# Nanobody swaps at a thioredoxin interface

The starting design was a 119-residue nanobody that sat mainly against surface loops of a Eubacteriales thioredoxin. All structures and binding effects described here were computed, not measured.

Target sequence: MAKIVSTEEFREEIKNGVTLVDFFATWCGPCKMLAPVLEELATEMEGKAKIIKVDIDESAELADEFRISSVPTMMIFKDGKQEDMMVGFLPKDRIKETLEAHV

Starting nanobody: QLQLVESGGGLVQPGGSLRLSCEASGFLSRIIVSYWYRQAPGKQRELVAFITSSGIIKYADSVKGRFTISRDNAKNTVYLQMNSLRPEDTAIYYCVTAVDYEFALRFYWGKGTPVTVSS

The predicted pose of the binder on its target:
């Protein structure tokens, strides 16, 4: 299950391992389309990578820090370092391919 | 191409009022959310308020009861009525618009309008 995290939780979650972060907003149609895709992917990547979500309206400081200019924006972190970014809705296999390249 | 022009900023005494306006032009009817953000010198930008195309409104706790966001669709303009202004409201205020674009929503920022609250 892709957990929606607070700013503090975000910082803890990205520290170790490979984490995909979905920056989203509740009013965002493409974000709503992406949500079930990420739930499936979270299941398939269990033990390999974590998938978390950040609501940019609840964590505006994170949106500012990472200069989020579109939603959805997915970022891949490895051991606290940003390694990759994808913007907009993508099908599961495209996201999985990119995520697995960092595992 | 969407352009946002803010106006209504200026110098005002504590307890006073200002009305900020943000007029959108260029991009037709795909605006989904309009925001006001602000940034004080040396601080991070912070969300002040937003209004969705469906009429959902949210305010930052620091401005609730003092600020009101509203929209005039005929003028493509979003307003921020700021009452009971305090020195800590001093900042550059930015209009931000989320626009539906293919498989994503994109944010567009105005250039900002400065507001100074001081005696």
């Amino acid at each position: 299950m892709a957990k929606i995290v607070s700013t503090e939780e975000f910082r803890e979650e990205i520290k170790n391992g490979v984490t995909l972060v979905d920056f989203f907003a509740t009013w965002c149609g493409p974000c709503k389309m992406l949500a079930p895709v990420l739930e499936e992917l979270a299941t398939e990547m269990e033990g390999k990578a974590k998938i978390i979500k950040v609501d940019i309206d609840e964590s505006a400081e994170l949106a500012d820090e990472f200069r989020i200019s579109s939603v959805p924006t997915m970022m891949i972190f490895k051991d606290g370092k940003q390694e990759d970014m994808m913007v907009g809705f993508l099908p599961k296999d495209r996201i999985k391919e990119t995520l697995e390249a960092h595992v | 191409q969407l352009q946002l022009v803010e106006s209504g900023g200026g110098l005002v005494q504590p307890g006073g009022s200002l009305r900020l306006s943000c007029e959108a032009s260029g991009f037709l009817s795909r605006i989904i959310v309009s925001y006001w953000y602000r940034q004080a010198p040396g601080k991070q930008r912070e969300l002040v308020a937003f209004i969705t195309s469906s009429g959902i409104i949210k305010y930052a706790d620091s401005v609730k009861g003092r600020f009101t966001i509203s929209r005039d669709n005929a003028k493509n303009t979003v307003y921020l009525q700021m009452n009971s202004l305090r020195p800590e409201d001093t900042a550059i205020y930015y209009c931000v618009t989320a626009v539906d674009y293919e498989f994503a929503l994109r944010f567009y920022w105005g250039k900002g309008t400065p507001v100074t609250v001081s005696s």

Numbering runs sequentially along each chain rather than by an antibody scheme, and thioredoxin residues are marked "target". The nanobody's V33, Y35, A98, L105 and F107 surrounded target W27. In CDR3, the backbones of F103, L105 and F107 hydrogen-bonded to those of target F89, V71 and S69, respectively. CDR2 met target D57 and E58, and framework R45 rested against target D64.

## CDR3 and its partners in CDR1 and CDR2

Round 1 tried K58→G/A104→P. K58 had formed a salt bridge with target E58, while A104 grazed target P30, V71, P72 and G88. The variant was predicted to bind far less tightly than the running best, then the starting design. No reliable pose emerged, perhaps because a charge pair was lost or proline constrained CDR3.

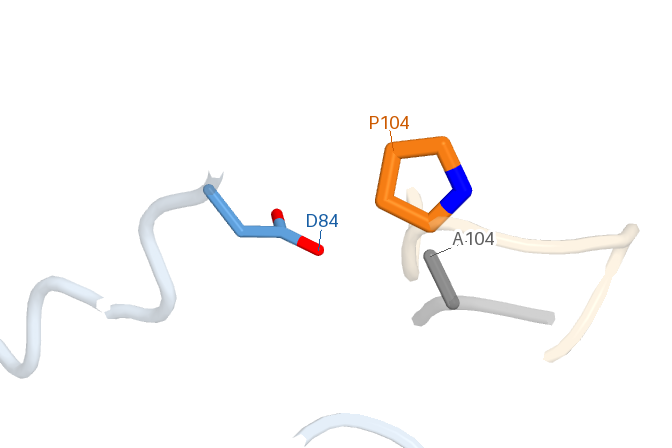
A104→P near target D84, with the old binder overlaid on the new pose (old side chain gray, new orange, target blue). These views use one predicted model apiece and draw its polar contacts as dashes; the text follows the consensus of the predictions, so the two can differ.

In round 2, V33→T/F103→V changed residues lying against target W27 and F89, respectively. The modelled binder now engaged the target far less readily and could not be placed with confidence. Either swap may have weakened a nonpolar contact.

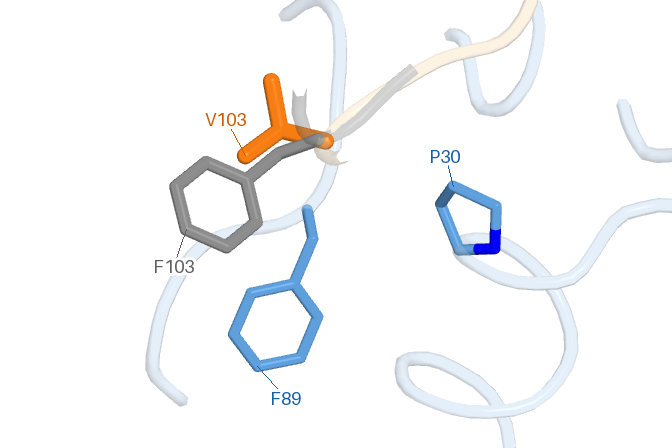
F103→V with target P30 and F89.

Round 3 introduced F50→L/F107→G. F50 had rested on target D57, and F107 on target W27, I56, S69, S70 and V71. The swaps made predicted binding far worse, leaving the pose uncertain. Loss of the broadly engaged F107 ring was a plausible cause, though not an isolated one.

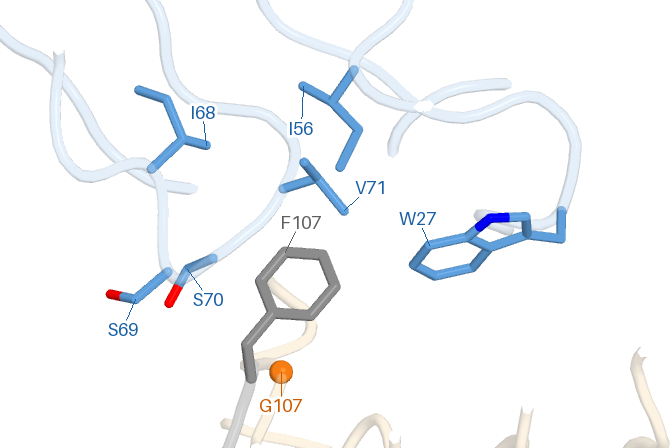
F107→G with target W27, I56 and I68 to V71.

Round 4, A98→M/L105→W, enlarged two residues touching target W27; L105 also reached target C28 and V71. The computed complex was far weaker than the running best and lacked a dependable pose. The added bulk may have crowded the target tryptophan.

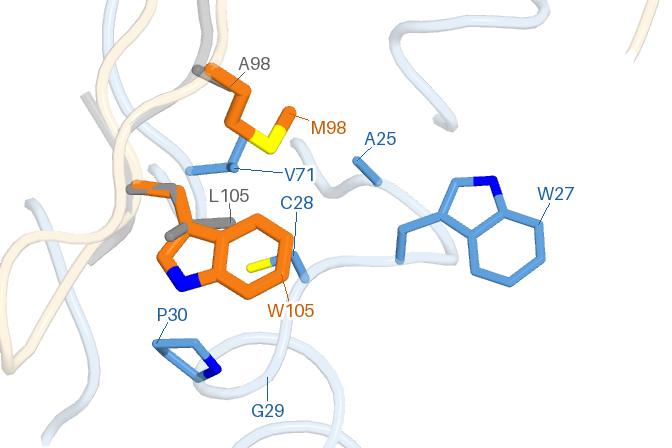
A98→M/L105→W around target W27, C28 and V71.

Round 5 tested K58→N/R106→T, replacing the partner of target E58 and an arginine that brushed target S69 and S70. The nanobody was now expected to bind far less readily, in no well-defined position. As in round 1, losing the salt bridge may have mattered.

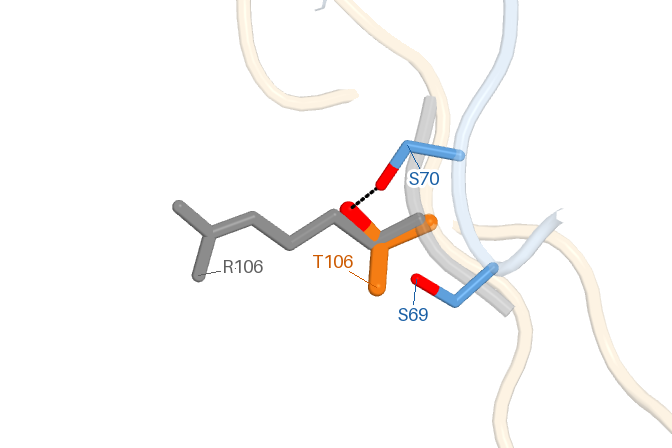
R106→T beside target S69 and S70.

## Around target W27 and D57

In round 6, L105→S/F107→W replaced two CDR3 residues that each touched target W27 and V71. The pair worsened predicted binding. Both backbone hydrogen bonds survived, W107 added target I68, and I32 and R106 settled against target W27 and S70, respectively. However, S105 lost side-chain contact with target V71. A hydroxyl in nonpolar surroundings or an oversized ring may have outweighed the gains.

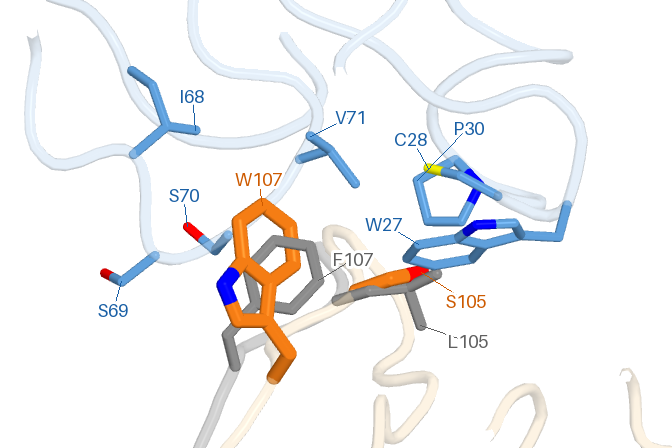
L105→S/F107→W with target W27, C28 and I68 to V71.

Round 7 applied F50→I/L105→I to the residues facing target D57 and target W27, C28 and V71, respectively. The modelled complex was about as tight as the running best, which was retained. The old contacts persisted, I105 added target P30, I32 met target W27, and R45 formed a salt bridge with target D64. These nonpolar replacements were apparently tolerated without benefit.

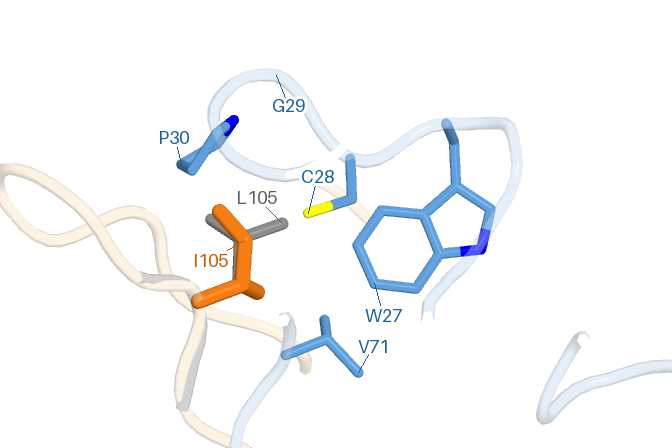
L105→I beside target W27, C28, P30 and V71.

Round 8 combined I32→L/L105→A. I32 in CDR1 had only skimmed target W27, whereas L105 lay against target W27, C28 and V71. The binder was now predicted to engage far more readily and became the running best. L32 packed against target W27, and R45 formed a salt bridge with target D64. A105 kept only its contact with target W27 and its backbone bond to target V71. Leucine's different branching, a smaller residue at 105, or both may have seated the tryptophan better.

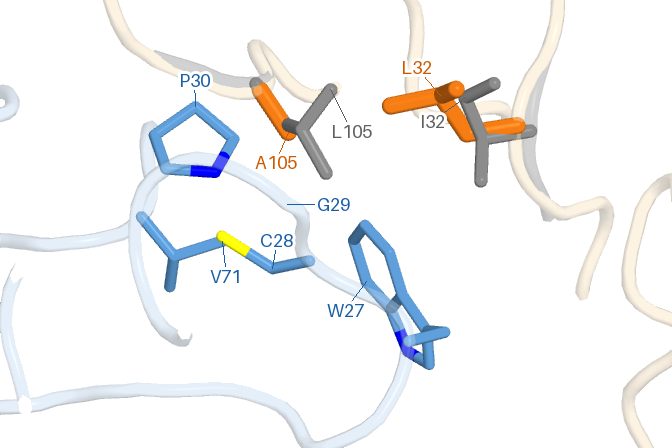
I32→L/L105→A around target W27, C28 and V71.

On this new background, round 9 tried F103→I/A105→R, altering residues that rested on target F89 and W27, respectively. These swaps made computed binding far worse, and no trustworthy pose remained. A long, charged arginine probably suited the space beside the tryptophan poorly, although losing the F103 ring may have contributed.

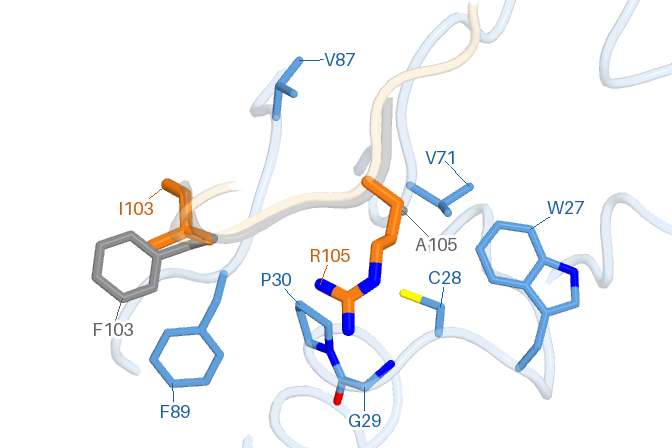
F103→I/A105→R with target W27, V71 and F89.

Round 10 introduced Y35→I/F50→H. Y35 had packed against and hydrogen-bonded to target W27 and D57, and F50 had touched the latter. The variant was predicted to bind about as tightly as the running best and was not kept. I35 made no lasting contact and A105 lost target W27, but H50 hydrogen-bonded to target D57, which L47 also touched. These new contacts may have compensated for the tyrosine.

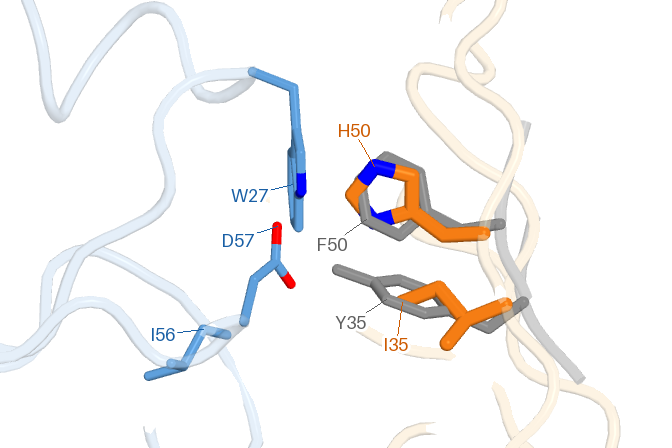
Y35→I/F50→H facing target W27, I56 and D57.

Round 11, V33→G/Y35→S, shortened two neighbours of target W27, the second also a partner of target D57. The modelled nanobody now bound far less readily, with its placement unresolved. Trimming both probably left the tryptophan too little to rest on.

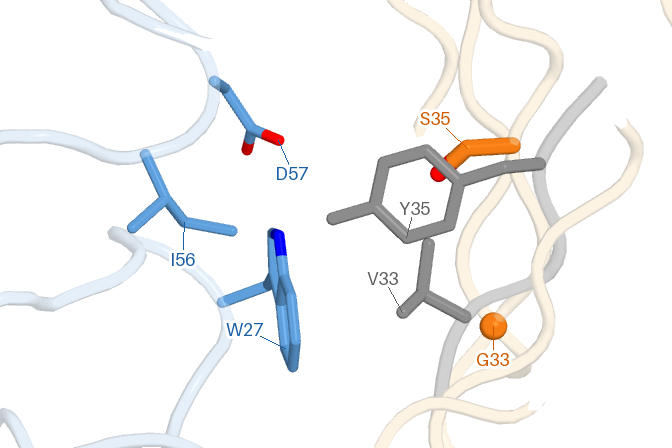
V33→G/Y35→S near target W27, I56 and D57.

Round 12 tested V33→I/A104→G. V33 had lain against target W27, and A104 had grazed target P30, S70, V71, P72 and G88. The swaps made predicted binding worse. I33 still met target W27, while G104 brushed only target P30, V71 and P72. Y35 stopped packing against target W27, and K58 lost its salt bridge. A bulkier residue at 33 or a looser CDR3 may have shifted the interface.

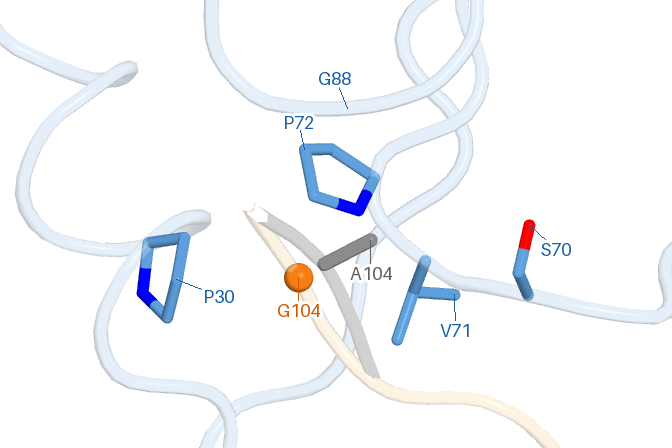
A104→G among target P30, S70, V71, P72 and G88.

In round 13, Y35→R/A98→V replaced the tyrosine bonded to target W27 and D57 and an alanine touching target W27. The computed complex was far less tight than the running best, and its geometry was uncertain. Since round 10 had tolerated losing Y35, the arginine itself or crowding at 98 may have been responsible.

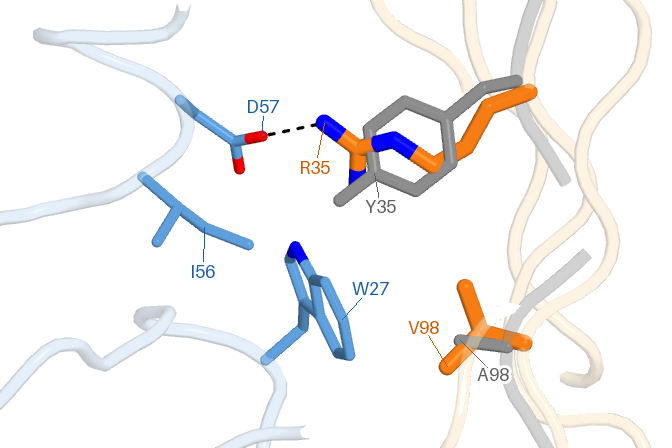
Y35→R/A98→V with target W27, I56 and D57.

Round 14 made V33→W/A105→R, again changing two contacts of target W27. The binder was now expected to engage far less readily and had no convincing pose. Both large side chains may have competed with the target tryptophan for room.

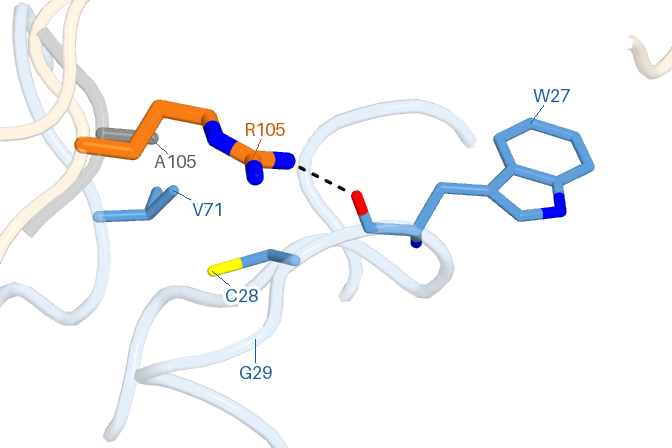
A105→R beside target W27, C28, G29 and V71.

## CDR3 along target P30, S70 and F89

Round 15 tried D100→L/A104→D. D100 had lacked a stable contact, and A104 had only brushed target S70 and nearby residues. The swaps improved predicted binding, and the variant became the running best. L100 packed against target P30, while D104 touched and hydrogen-bonded to target S70, which R106 now also rested on. Leucine plausibly suited the nonpolar proline ring and aspartate the serine hydroxyl, but their contributions were not separated.

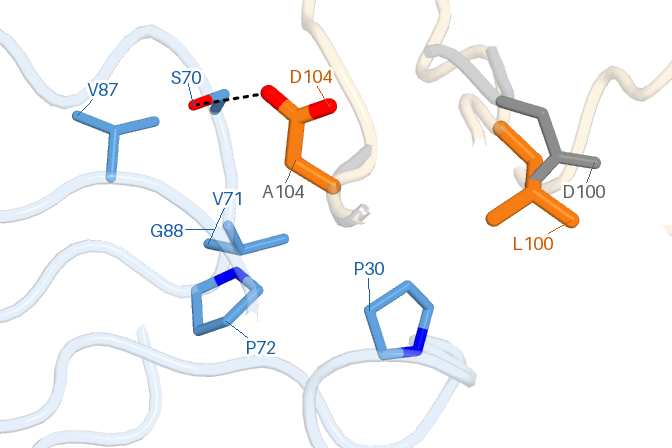
D100→L/A104→D with target P30, S70 and neighbouring residues.

From that design, round 16 introduced L32→W/F107→D. Both old residues had contacted target W27, and F107 also target I56 and S69 to V71. The variant was predicted to bind far less tightly than the running best, without a reliable pose. Burying a charge in place of the phenyl ring was probably costly, and W32 may have added crowding.

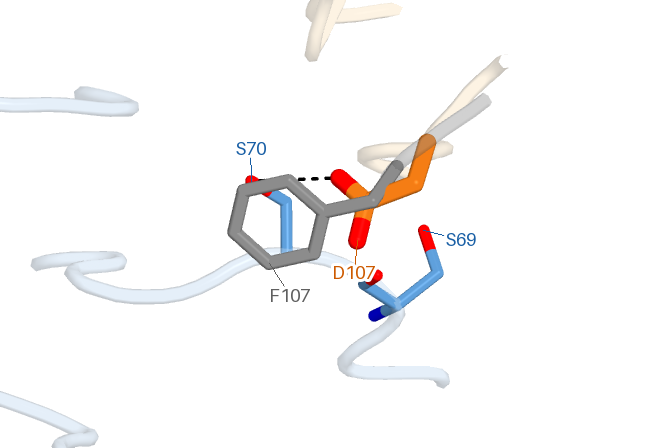
F107→D near target S69 and S70, with the old binder overlaid on the new pose.

Round 17 tested Y101→G/F103→Y. Y101 had skimmed target P30, and F103 had rested on target F89. The modelled binder engaged about as before, and the swaps were not kept. G101 made no lasting contact, Y103 retained only the backbone bond to target F89, and L47 met target D57. Side-chain packing at 103 therefore appeared dispensable in this background.

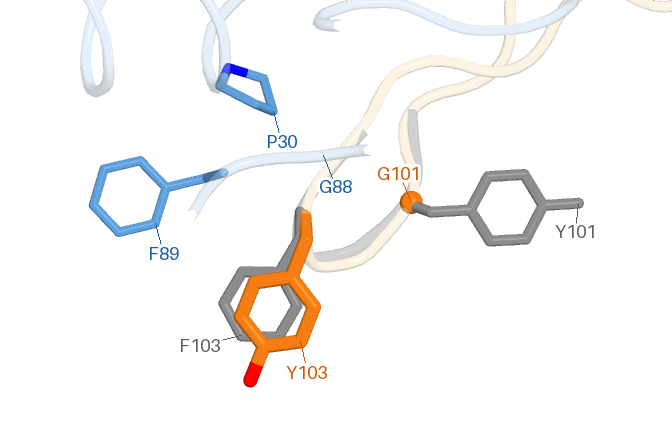
Y101→G/F103→Y with target P30, G88 and F89.

## The whole interface

The best design overall came from round 15. It carried I32→L/D100→L/A104→D/L105→A and was predicted to bind far better than the start, with a confidently modelled interface.

Final nanobody: QLQLVESGGGLVQPGGSLRLSCEASGFLSRILVSYWYRQAPGKQRELVAFITSSGIIKYADSVKGRFTISRDNAKNTVYLQMNSLRPEDTAIYYCVTAVLYEFDARFYWGKGTPVTVSS

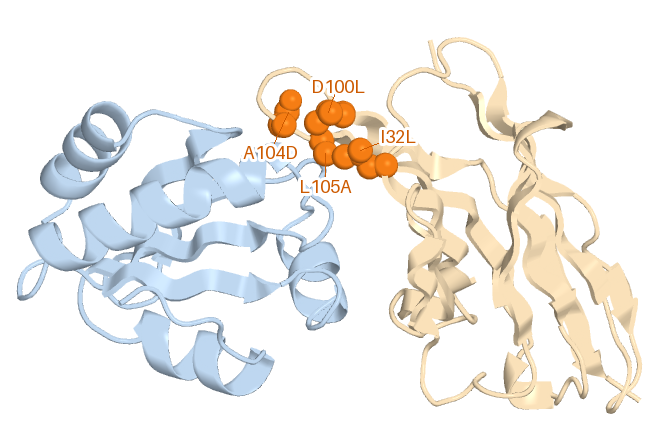
The final complex, with the target pale blue, the binder pale orange and side chains differing from the start as orange spheres.

The predictions favored a close, largely nonpolar fit around target W27, built from L32, V33, small alanines at 98 and 105, and the F107 ring, with T52 also touching. They favored keeping the backbone hydrogen bonds from 103, 105 and 107, supplemented by a nonpolar residue at 100 for target P30 and a hydrogen-bond acceptor at 104 for target S70. Target D57 appeared to want a hydrogen-bond partner, Y35 or alternatively H50, and target E58 a positive charge at 58.

The predictions disfavored variants that replaced V33 or K58, enlarged A98, put tryptophan or arginine at 105, or removed the ring at 103 or 107. Because every swap came paired with another, these preferences for individual positions remain inferences.